Researcher: The target is BC_2708, a putative metal-dependent hydrolase, and its partner is a 75-residue minibinder.

Target sequence: MNDLRYPIGQFTYKRPITEEMIDTWIQEIEDLPNELTKAIKDLDQKQLDTPYRVGGWTVRQVVHHVVDSHMNSYIRFKLALTEKNPTIKPYKEEKWAELPDSKLPVDVSLVMLDSLHKRWVNLLYSLEIEDLEKTFNHPETGETKLAVAIGLYAWHGRHHTAHITSLRKRLNW

Starting binder: LFEPGDSPEEKLEKILQALEDAKEDYQVARAALLLQGFASRRDLAEDDRSMREISAIVAALQAQIDVVERALGYR

This is the structural model for those sequences.
Amino acid sequence: MNDLRYPIGQFTYKRPITEEMIDTWIQEIEDLPNELTKAIKDLDQKQLDTPYRVGGWTVRQVVHHVVDSHMNSYIRFKLALTEKNPTIKPYKEEKWAELPDSKLPVDVSLVMLDSLHKRWVNLLYSLEIEDLEKTFNHPETGETKLAVAIGLYAWHGRHHTAHITSLRKRLNW
Amino acid sequence: LFEPGDSPEEKLEKILQALEDAKEDYQVARAALLLQGFASRRDLAEDDRSMREISAIVAALQAQIDVVERALGYR
């Protein structure tokens, strides 16, 4: 019944993307650092090192991954706004999640995420309609419009937050 | 997709729009998959099936374009 990989489902949206949809998505990105902080509040080290599902990342890895992912996204937005359809460099999320800095206390990444999202959201609210049609090229997935990327990353933050809140619910934490 | 009374030209426009939408859906699904990383063989196989389903929609729409283009005399 519950899909542990997709607690809020896969990212989907109805076309066309409206200004109301963009405003909603930017708000979700703005809320994410606080929502993620609330999701992990009062978890001890053993709880943080619990996988959110069998074969999945630990809660700690999920928190650090959100920062890794959103740092990359923030850079991709700035590249797309300053260059014509720039090719971005993908990264190997699984391998990054195994590096030693993913074992640090989660507070390190939560502070980083808060500051990152303040700059990112400031940039996002500044976008003109013409900017939303700008793109970056992902070597594996192709050309992505910034309008779509905003929605994708709004979902991504909620998606991983739901991995944590869903785990807490299942284990009565 | 088609409505009663659609001309061949209207049908072609609707198919082409549906094809563009399906291609974008594929790109977005691929991007969302990469944001999760690969956690297990089962996760990988399941995600691959979803990609195949979208690819089948793209192929079906392309075949419909071929039919409508022949009806219009383009090929």
């Amino acid at each position: 019944m519950n899909d542990l990989r997709y607690p809020i489902g896969q990212f989907t949206y109805k076309r066309p993307i409206t200004e109301e949809m963009i405003d909603t998505w930017i708000q979700e990105i703005e809320d994410l650092p606080n929502e993620l902080t609330k999701a992990i509040k009062d978890l001890d080290q053993k709880q943080l090192d619990t996988p959110y599902r069998v074969g999945g990342w630990t809660v700690r890895q999920v928190v650090h991954h959100v920062v890794d992912s959103h740092m990359n996204s923030y850079i991709r937005f700035k590249l797309a706004l300053t260059e014509k359809n720039p090719t971005i460099k993908p990264y190997k999320e699984e391998k990054w999640a195994e590096l030693p800095d993913s074992k640090l206390p989660v507070d390190v990444s939560l502070v980083m995420l808060d500051s990152l999202h303040k700059r990112w959201v400031n940039l996002l609210y500044s976008l003109e309609i013409e900017d939303l049609e700008k793109t970056f090229n992902h070597p594996e997935t192709g050309e992505t419009k910034l309008a779509v990327a905003i929605g994708l990353y709004a979902w991504h933050g909620r998606h991983h937050t739901a991995h944590i809140t869903s785990l807490r619910k299942r284990l009565n934490w | 997709l088609f409505e009663p009374g659609d001309s061949p030209e209207e049908k072609l426009e609707k198919i082409l729009q549906a094809l563009e939408d399906a291609k974008e859906d594929y790109q977005v699904a691929r991007a969302a998959l990469l944001l999760q990383g690969f956690a297990s063989r089962r996760d990988l196989a399941e995600d691959d099936r979803s990609m195949r389903e979208i690819s089948a929609i793209v192929a079906a729409l392309q075949a419909q374009i071929d039919v409508v283009e022949r009806a219009l005399g383009y090929r």

What is the site like?

Modeller: It is built from helices, strands and loops. The target's Leu152, Tyr153, Trp155 and His156 form a largely hydrophobic patch, while its Arg5, Arg15, Arg53, Glu93 and Glu94 supply charge. The binder approaches with two helices and the loop between them. All the structures and binding outcomes here are computed rather than measured.

Researcher: What does L35G do to the starting binder?

Modeller: Leu35, in the binder's first helix, lies against the target's Leu152, Tyr153 and His156, and its backbone hydrogen-bonds to His65. With glycine the modelled interaction gets weaker, and the mutant cannot be placed reliably. Glycine removes the hydrophobic side chain and tends to loosen helices, either of which could explain this.

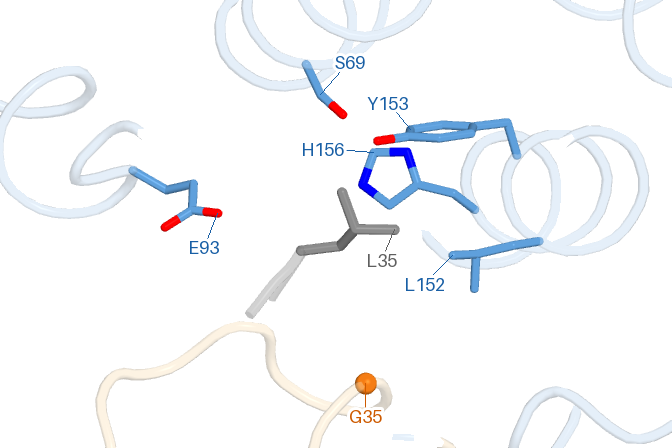
L35G laid onto the earlier pose near target Leu152, Tyr153 and His156, with the old side chain gray, the new residue orange and target residues blue. These views use one predicted model apiece and draw its polar contacts as dashes; the discussion ignores those that don't recur across predictions.

Researcher: And E24F, A31Y and G37N together?

Modeller: In the first helix, Glu24 forms a salt bridge with target Arg15, and Ala31 grazes target Thr141 and Leu152. Gly37, in the loop, just reaches target Glu93. This mutant has a weaker modelled interaction than the start, and its position is uncertain. Losing the salt bridge may contribute, but the substitutions cannot be judged separately.

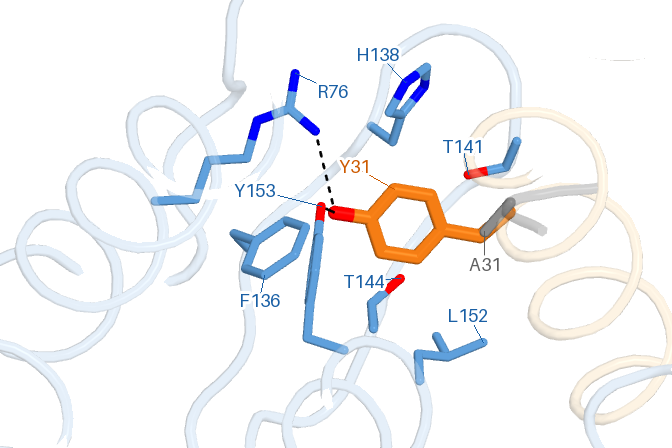
A31Y among target Phe136, His138, Thr141, Thr144 and Leu152.

Researcher: What about F38A?

Modeller: The binder's loop residue Phe38 only brushes target Glu94. The modelled interaction gets stronger, making this mutant the current lead. Ala38 lightly touches target Arg5, Trp57, Glu93 and Glu94, and binder Asp47 loses a hydrogen bond to target Tyr6. These contacts do not explain the gain.

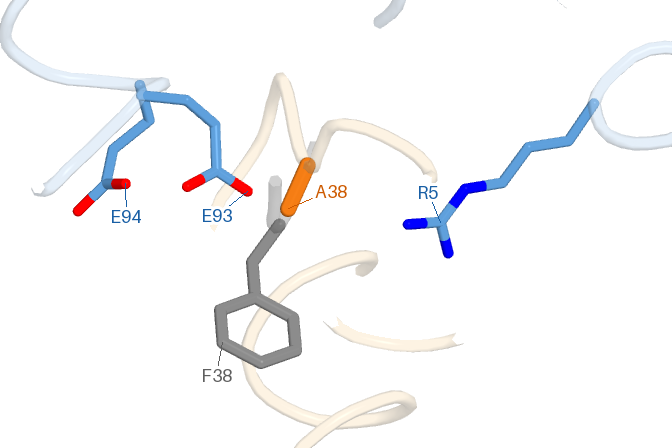
F38A beside target Arg5, Glu93 and Glu94.

Researcher: How does A39G fare, one residue along?

Modeller: Ala39 rests on the target's Gly56 and Trp57. Removing its methyl group weakens the modelled interaction, so alanine stays. Gly39 merely skims target Arg53 and Glu94, although binder Gln27 gains a hydrogen bond to the backbone of target Glu143. The loop probably loses a snug contact and becomes more flexible.

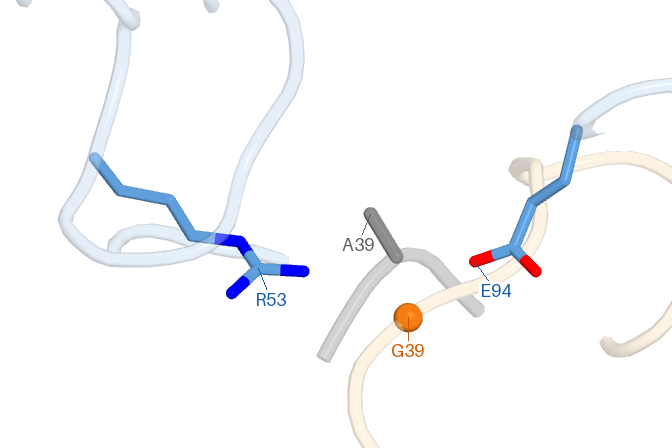
A39G near target Arg53 and Glu94, with the old binder laid onto the new pose.

Researcher: Suppose A38N, A39W and D43Q come together.

Modeller: Ala38 has only its light contacts, Ala39 sits on target Gly56 and Trp57, and Asp43, in the second helix, forms salt bridges with target Arg5 and Arg53. The modelled interaction is far weaker than the current lead's, with no dependable placement. Tryptophan may crowd the loop and glutamine removes a complementary charge, but the blame cannot be apportioned.

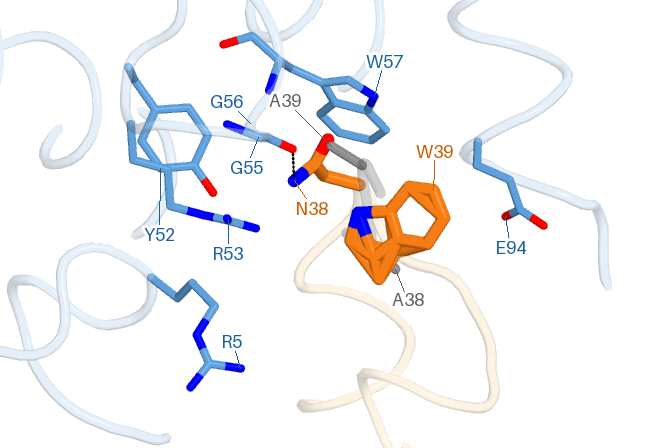
A38N and A39W with target Arg5, Arg53, Gly56 and Trp57.

Researcher: What happens with the charge reversal D47R?

Modeller: Asp47, in the second helix, pairs with target Arg5. Here the modelled interaction becomes far stronger, and D47R joins F38A in the current lead. Arg47 forms a salt bridge with target Glu93, while binder Glu46 takes up Arg5. Pairing both target charges seems to outweigh the loss of Asp43's packing against Arg5 and of a backbone hydrogen bond from Leu35 to target His156.

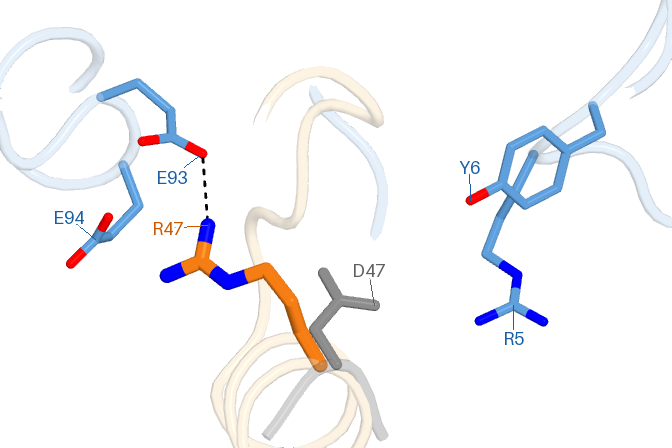
D47R with target Arg5, Tyr6, Glu93 and Glu94.

Researcher: And D25P, Q27Y and A32V in the first helix?

Modeller: Asp25 forms a salt bridge with target Arg15. Gln27 grazes target Thr141, Gly142 and Glu143, and Ala32 grazes target Phe11, Leu152 and Trp155. The modelled interaction is essentially unchanged, so none is kept. Tyr27 now lies on target Gly142 and Glu143, and Val32 on Gln10, Phe11 and Trp155, but Pro25 has no lasting contact. Added packing may offset the lost salt bridge and proline's strain on the helix.

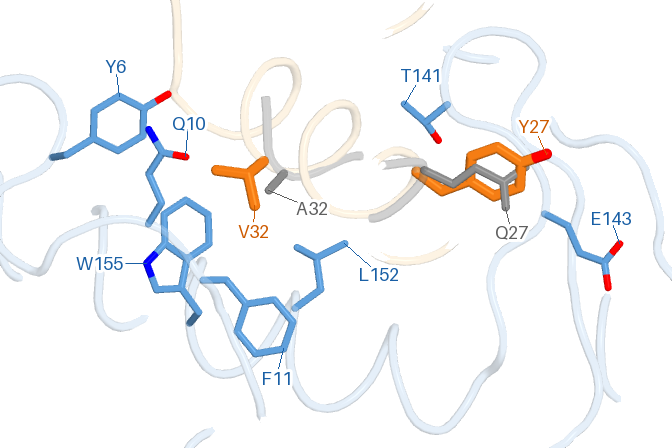
A32V and Q27Y with target Gln10, Phe11, Glu143 and Trp155.

Researcher: What if A38F puts the phenylalanine back?

Modeller: In the current lead, Ala38 just reaches target Trp57, Glu93 and Glu94. The modelled interaction holds about level, and alanine stays. Phe38 leans on target Arg5, while binder Gln36 trades its packing there for hydrogen bonds to the Arg5 backbone and target Tyr52. Alanine's earlier advantage apparently depends on its surroundings, which now include Arg47.

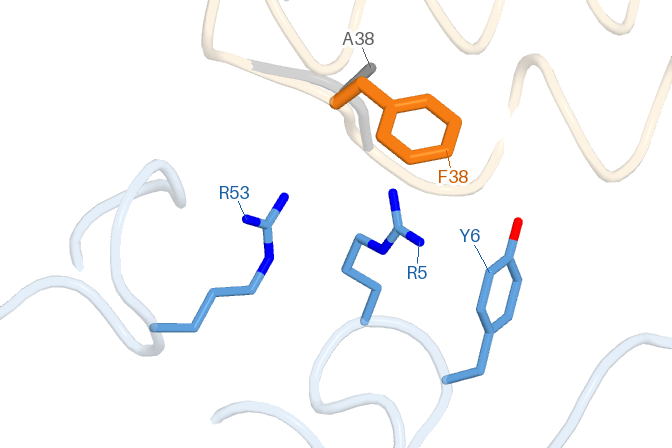
A38F beside target Arg5, Tyr6 and Arg53.

Researcher: How about A32K, L34A and L35V?

Modeller: Ala32 sits at the edge of the hydrophobic patch, Leu34 lies against target His138 and Thr141, and Leu35 covers target Leu152, Tyr153 and His156. The result is a much weaker modelled interaction, with no trustworthy pose. Shortening both leucines while putting a charge near nonpolar groups plausibly spoils the fit, though no single cause is isolated.

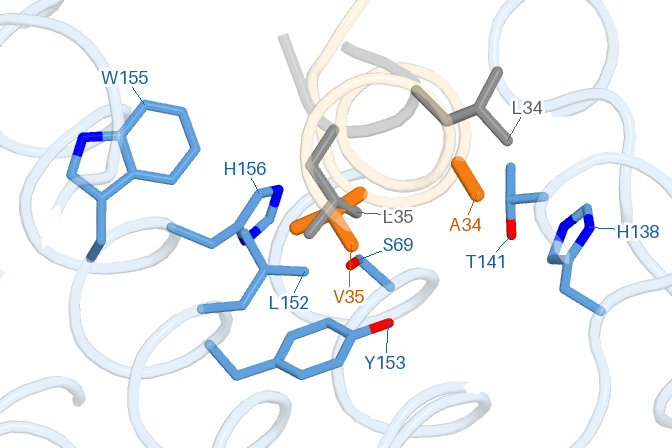
L35V and L34A with target His138, Thr141, Leu152, Tyr153 and His156.

Researcher: What does L44K do?

Modeller: Leu44, in the second helix, rests against target Glu94. The modelled interaction weakens sharply, so leucine stays. Despite the opposite charges, Lys44 hardly reaches Glu94 and forms no salt bridge. Leucine's nonpolar packing probably matters more, and new hydrogen bonds from binder Leu35 and Gln36 do not compensate.

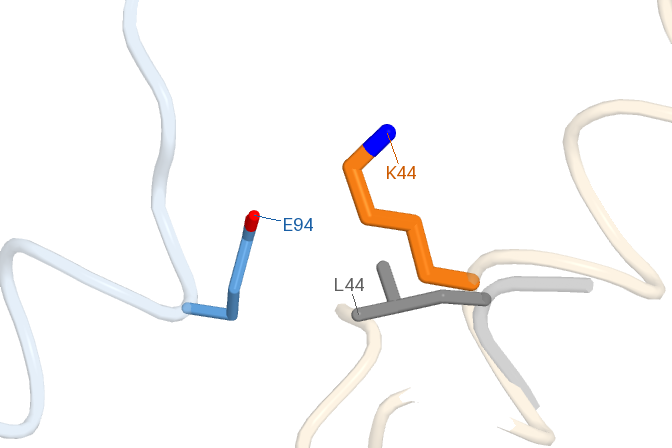
L44K beside target Glu94.

Researcher: And L33E, Q36S and E46S as a set?

Modeller: Leu33 brushes target Tyr6. Gln36 lies against target Arg5 and Tyr6, with its backbone hydrogen-bonded to His159, and Glu46 pairs with Arg5. This mutant's modelled interaction is far weaker. Glu33 still only brushes Tyr6, and Ser36 keeps Tyr6 and His159, but neither serine holds Arg5. Releasing that arginine is a likely cause, although Glu33 may also contribute.

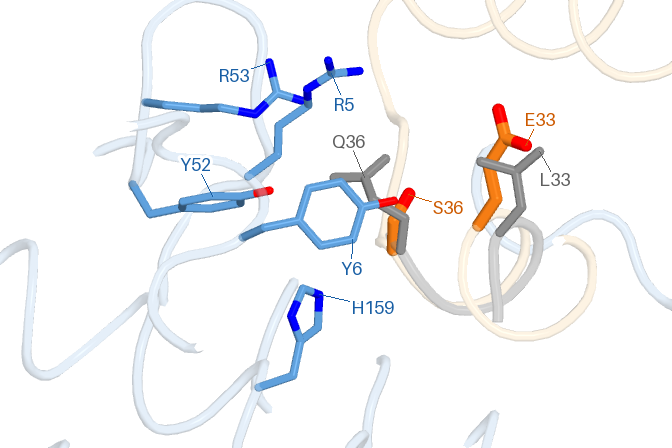
Q36S and L33E with target Arg5, Tyr6 and His159.

Researcher: What about D25Q alone?

Modeller: Asp25 is one of the binder's acidic partners for target Arg15. Glutamine makes the modelled interaction weaker and is not kept. It only skims Arg15, and binder Asp21 also loses its packing and backbone hydrogen bond there. The charge at position 25 appears to help hold this stretch of helix against the arginine.

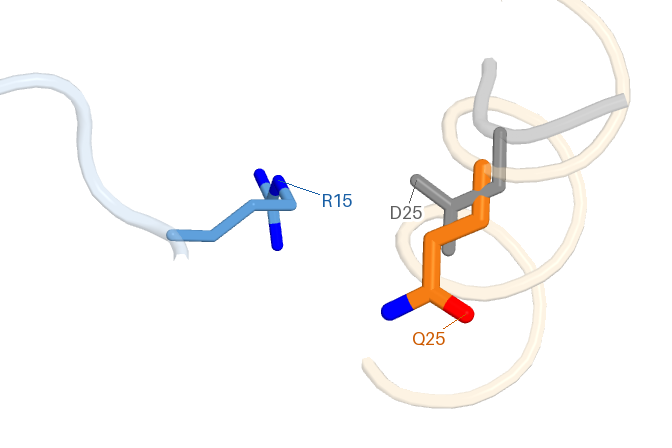
D25Q beside target Arg15.

Researcher: How does R30M compare with the current lead?

Modeller: Arg30, in the first helix, lies on target Thr141 and hydrogen-bonds to the backbone of Glu140 and Thr141. The modelled interaction strengthens, and R30M is carried forward. Met30 keeps the Thr141 packing without those bonds, and binder Met51 loses contact with target Glu140. The contacts offer no clear reason, though methionine may cost less to remove from water than arginine.

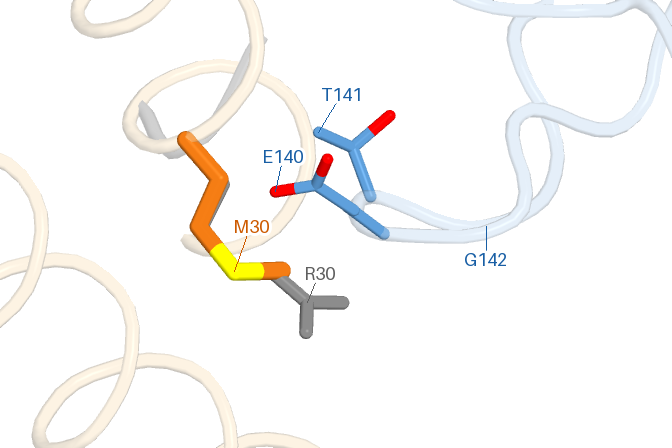
R30M with target Glu140, Thr141 and Gly142.

Researcher: What comes of combining A31W, A32V and A38F?

Modeller: These alanines make only glancing contacts: Ala31 with target Thr141 and Leu152, Ala32 with Phe11, Leu152 and Trp155, and Ala38 with Trp57 and Glu94. A stronger modelled interaction results, and all three substitutions enter the current lead. Trp31 fits against target Phe136, His138, Thr141, Thr144 and Leu152, hydrogen-bonding to both threonines. Val32 meets target Tyr6, Gln10, Phe11 and Trp155, while Phe38 stays peripheral. Filling space at positions 31 and 32 is the likely benefit, but neither substitution is seen alone.

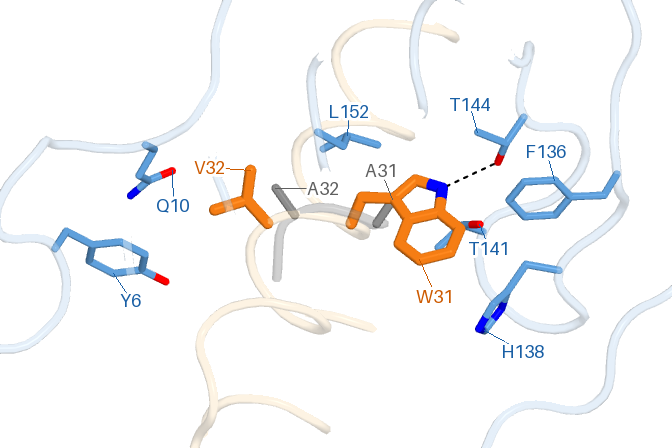
A31W and A32V with target Tyr6, Gln10, Phe136, His138, Thr141 and Thr144.

Researcher: And L35G in this setting?

Modeller: Leu35 still covers target Leu152, Tyr153 and His156. Again the modelled interaction gets weaker, so leucine stays. This time the binder keeps a pose, with the Gly35 backbone hydrogen-bonded to target His160, but its Trp31, Val32 and Leu34 each lose some packing. The leucine seems to help seat its neighbours as well as filling its own space.

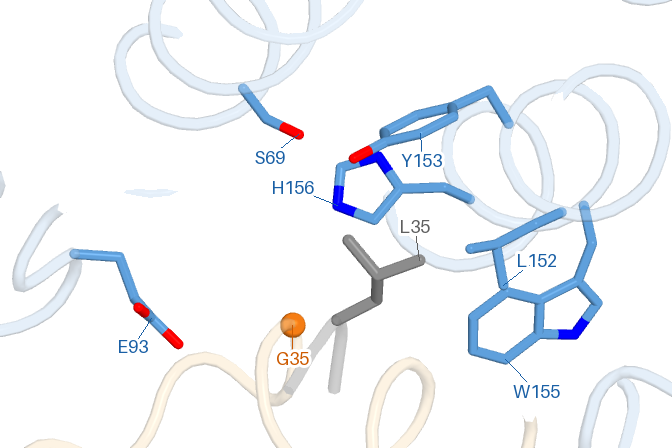
L35G with target Leu152, Tyr153, Trp155 and His156.

Researcher: What does E24S do?

Modeller: Glu24 now hydrogen-bonds to target Tyr13 as well as pairing with Arg15. The modelled interaction stays about the same, and the current lead is retained. Ser24 scarcely reaches either residue, which suggests those bonds are dispensable, perhaps because binder Asp21 and Asp25 remain available to Arg15.

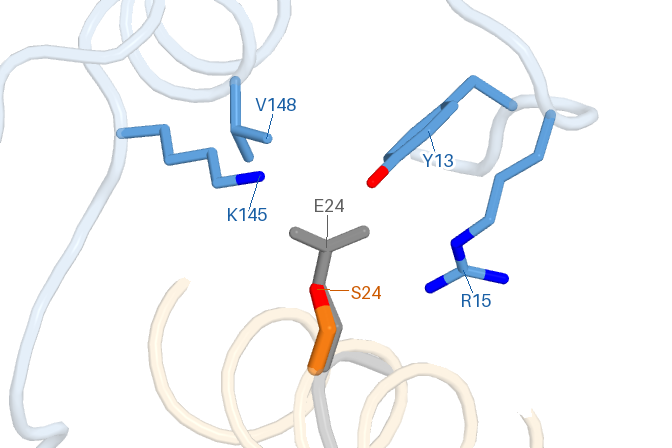
E24S near target Tyr13 and Arg15.

Researcher: Which design comes out best overall?

Modeller: The one carrying R30M, A31W, A32V and D47R, with position 38 back to phenylalanine. Its modelled interaction is far stronger than the start's, and its interface is predicted with confidence.

Its sequence: LFEPGDSPEEKLEKILQALEDAKEDYQVAMWVLLLQGFASRRDLAERDRSMREISAIVAALQAQIDVVERALGYR

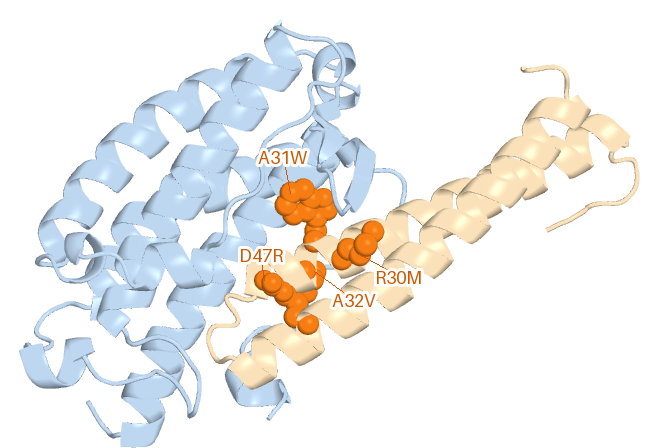
The whole final complex, with the target pale blue, the binder pale orange and side chains that differ from the start as orange spheres.

Researcher: So what does this target want from a binder?

Modeller: The predictions favor a hydrophobic face on the binder's first helix: Leu35 on target Leu152, Tyr153 and His156, supported by the combination of Trp31 against the target's strands and Val32 by its Phe11 and Trp155. They prefer methionine to arginine at position 30, alanine to glycine at 39, and leucine to lysine at 44.

Around that face they favor matched charges: Asp25 for target Arg15, arginine at 47, which reaches target Glu93 when introduced, and probably acids at 43 and 46 for target Arg53 and Arg5. The salt bridges from 46 and 47 are not evident in the final model, so those pairings are less certain. Positions 24 and 38 allow some latitude. The predictions argue against glycine where a side chain does the packing, against neutralizing Asp25 on its own, and against trading a well-seated leucine for a charge simply because an opposite charge is nearby.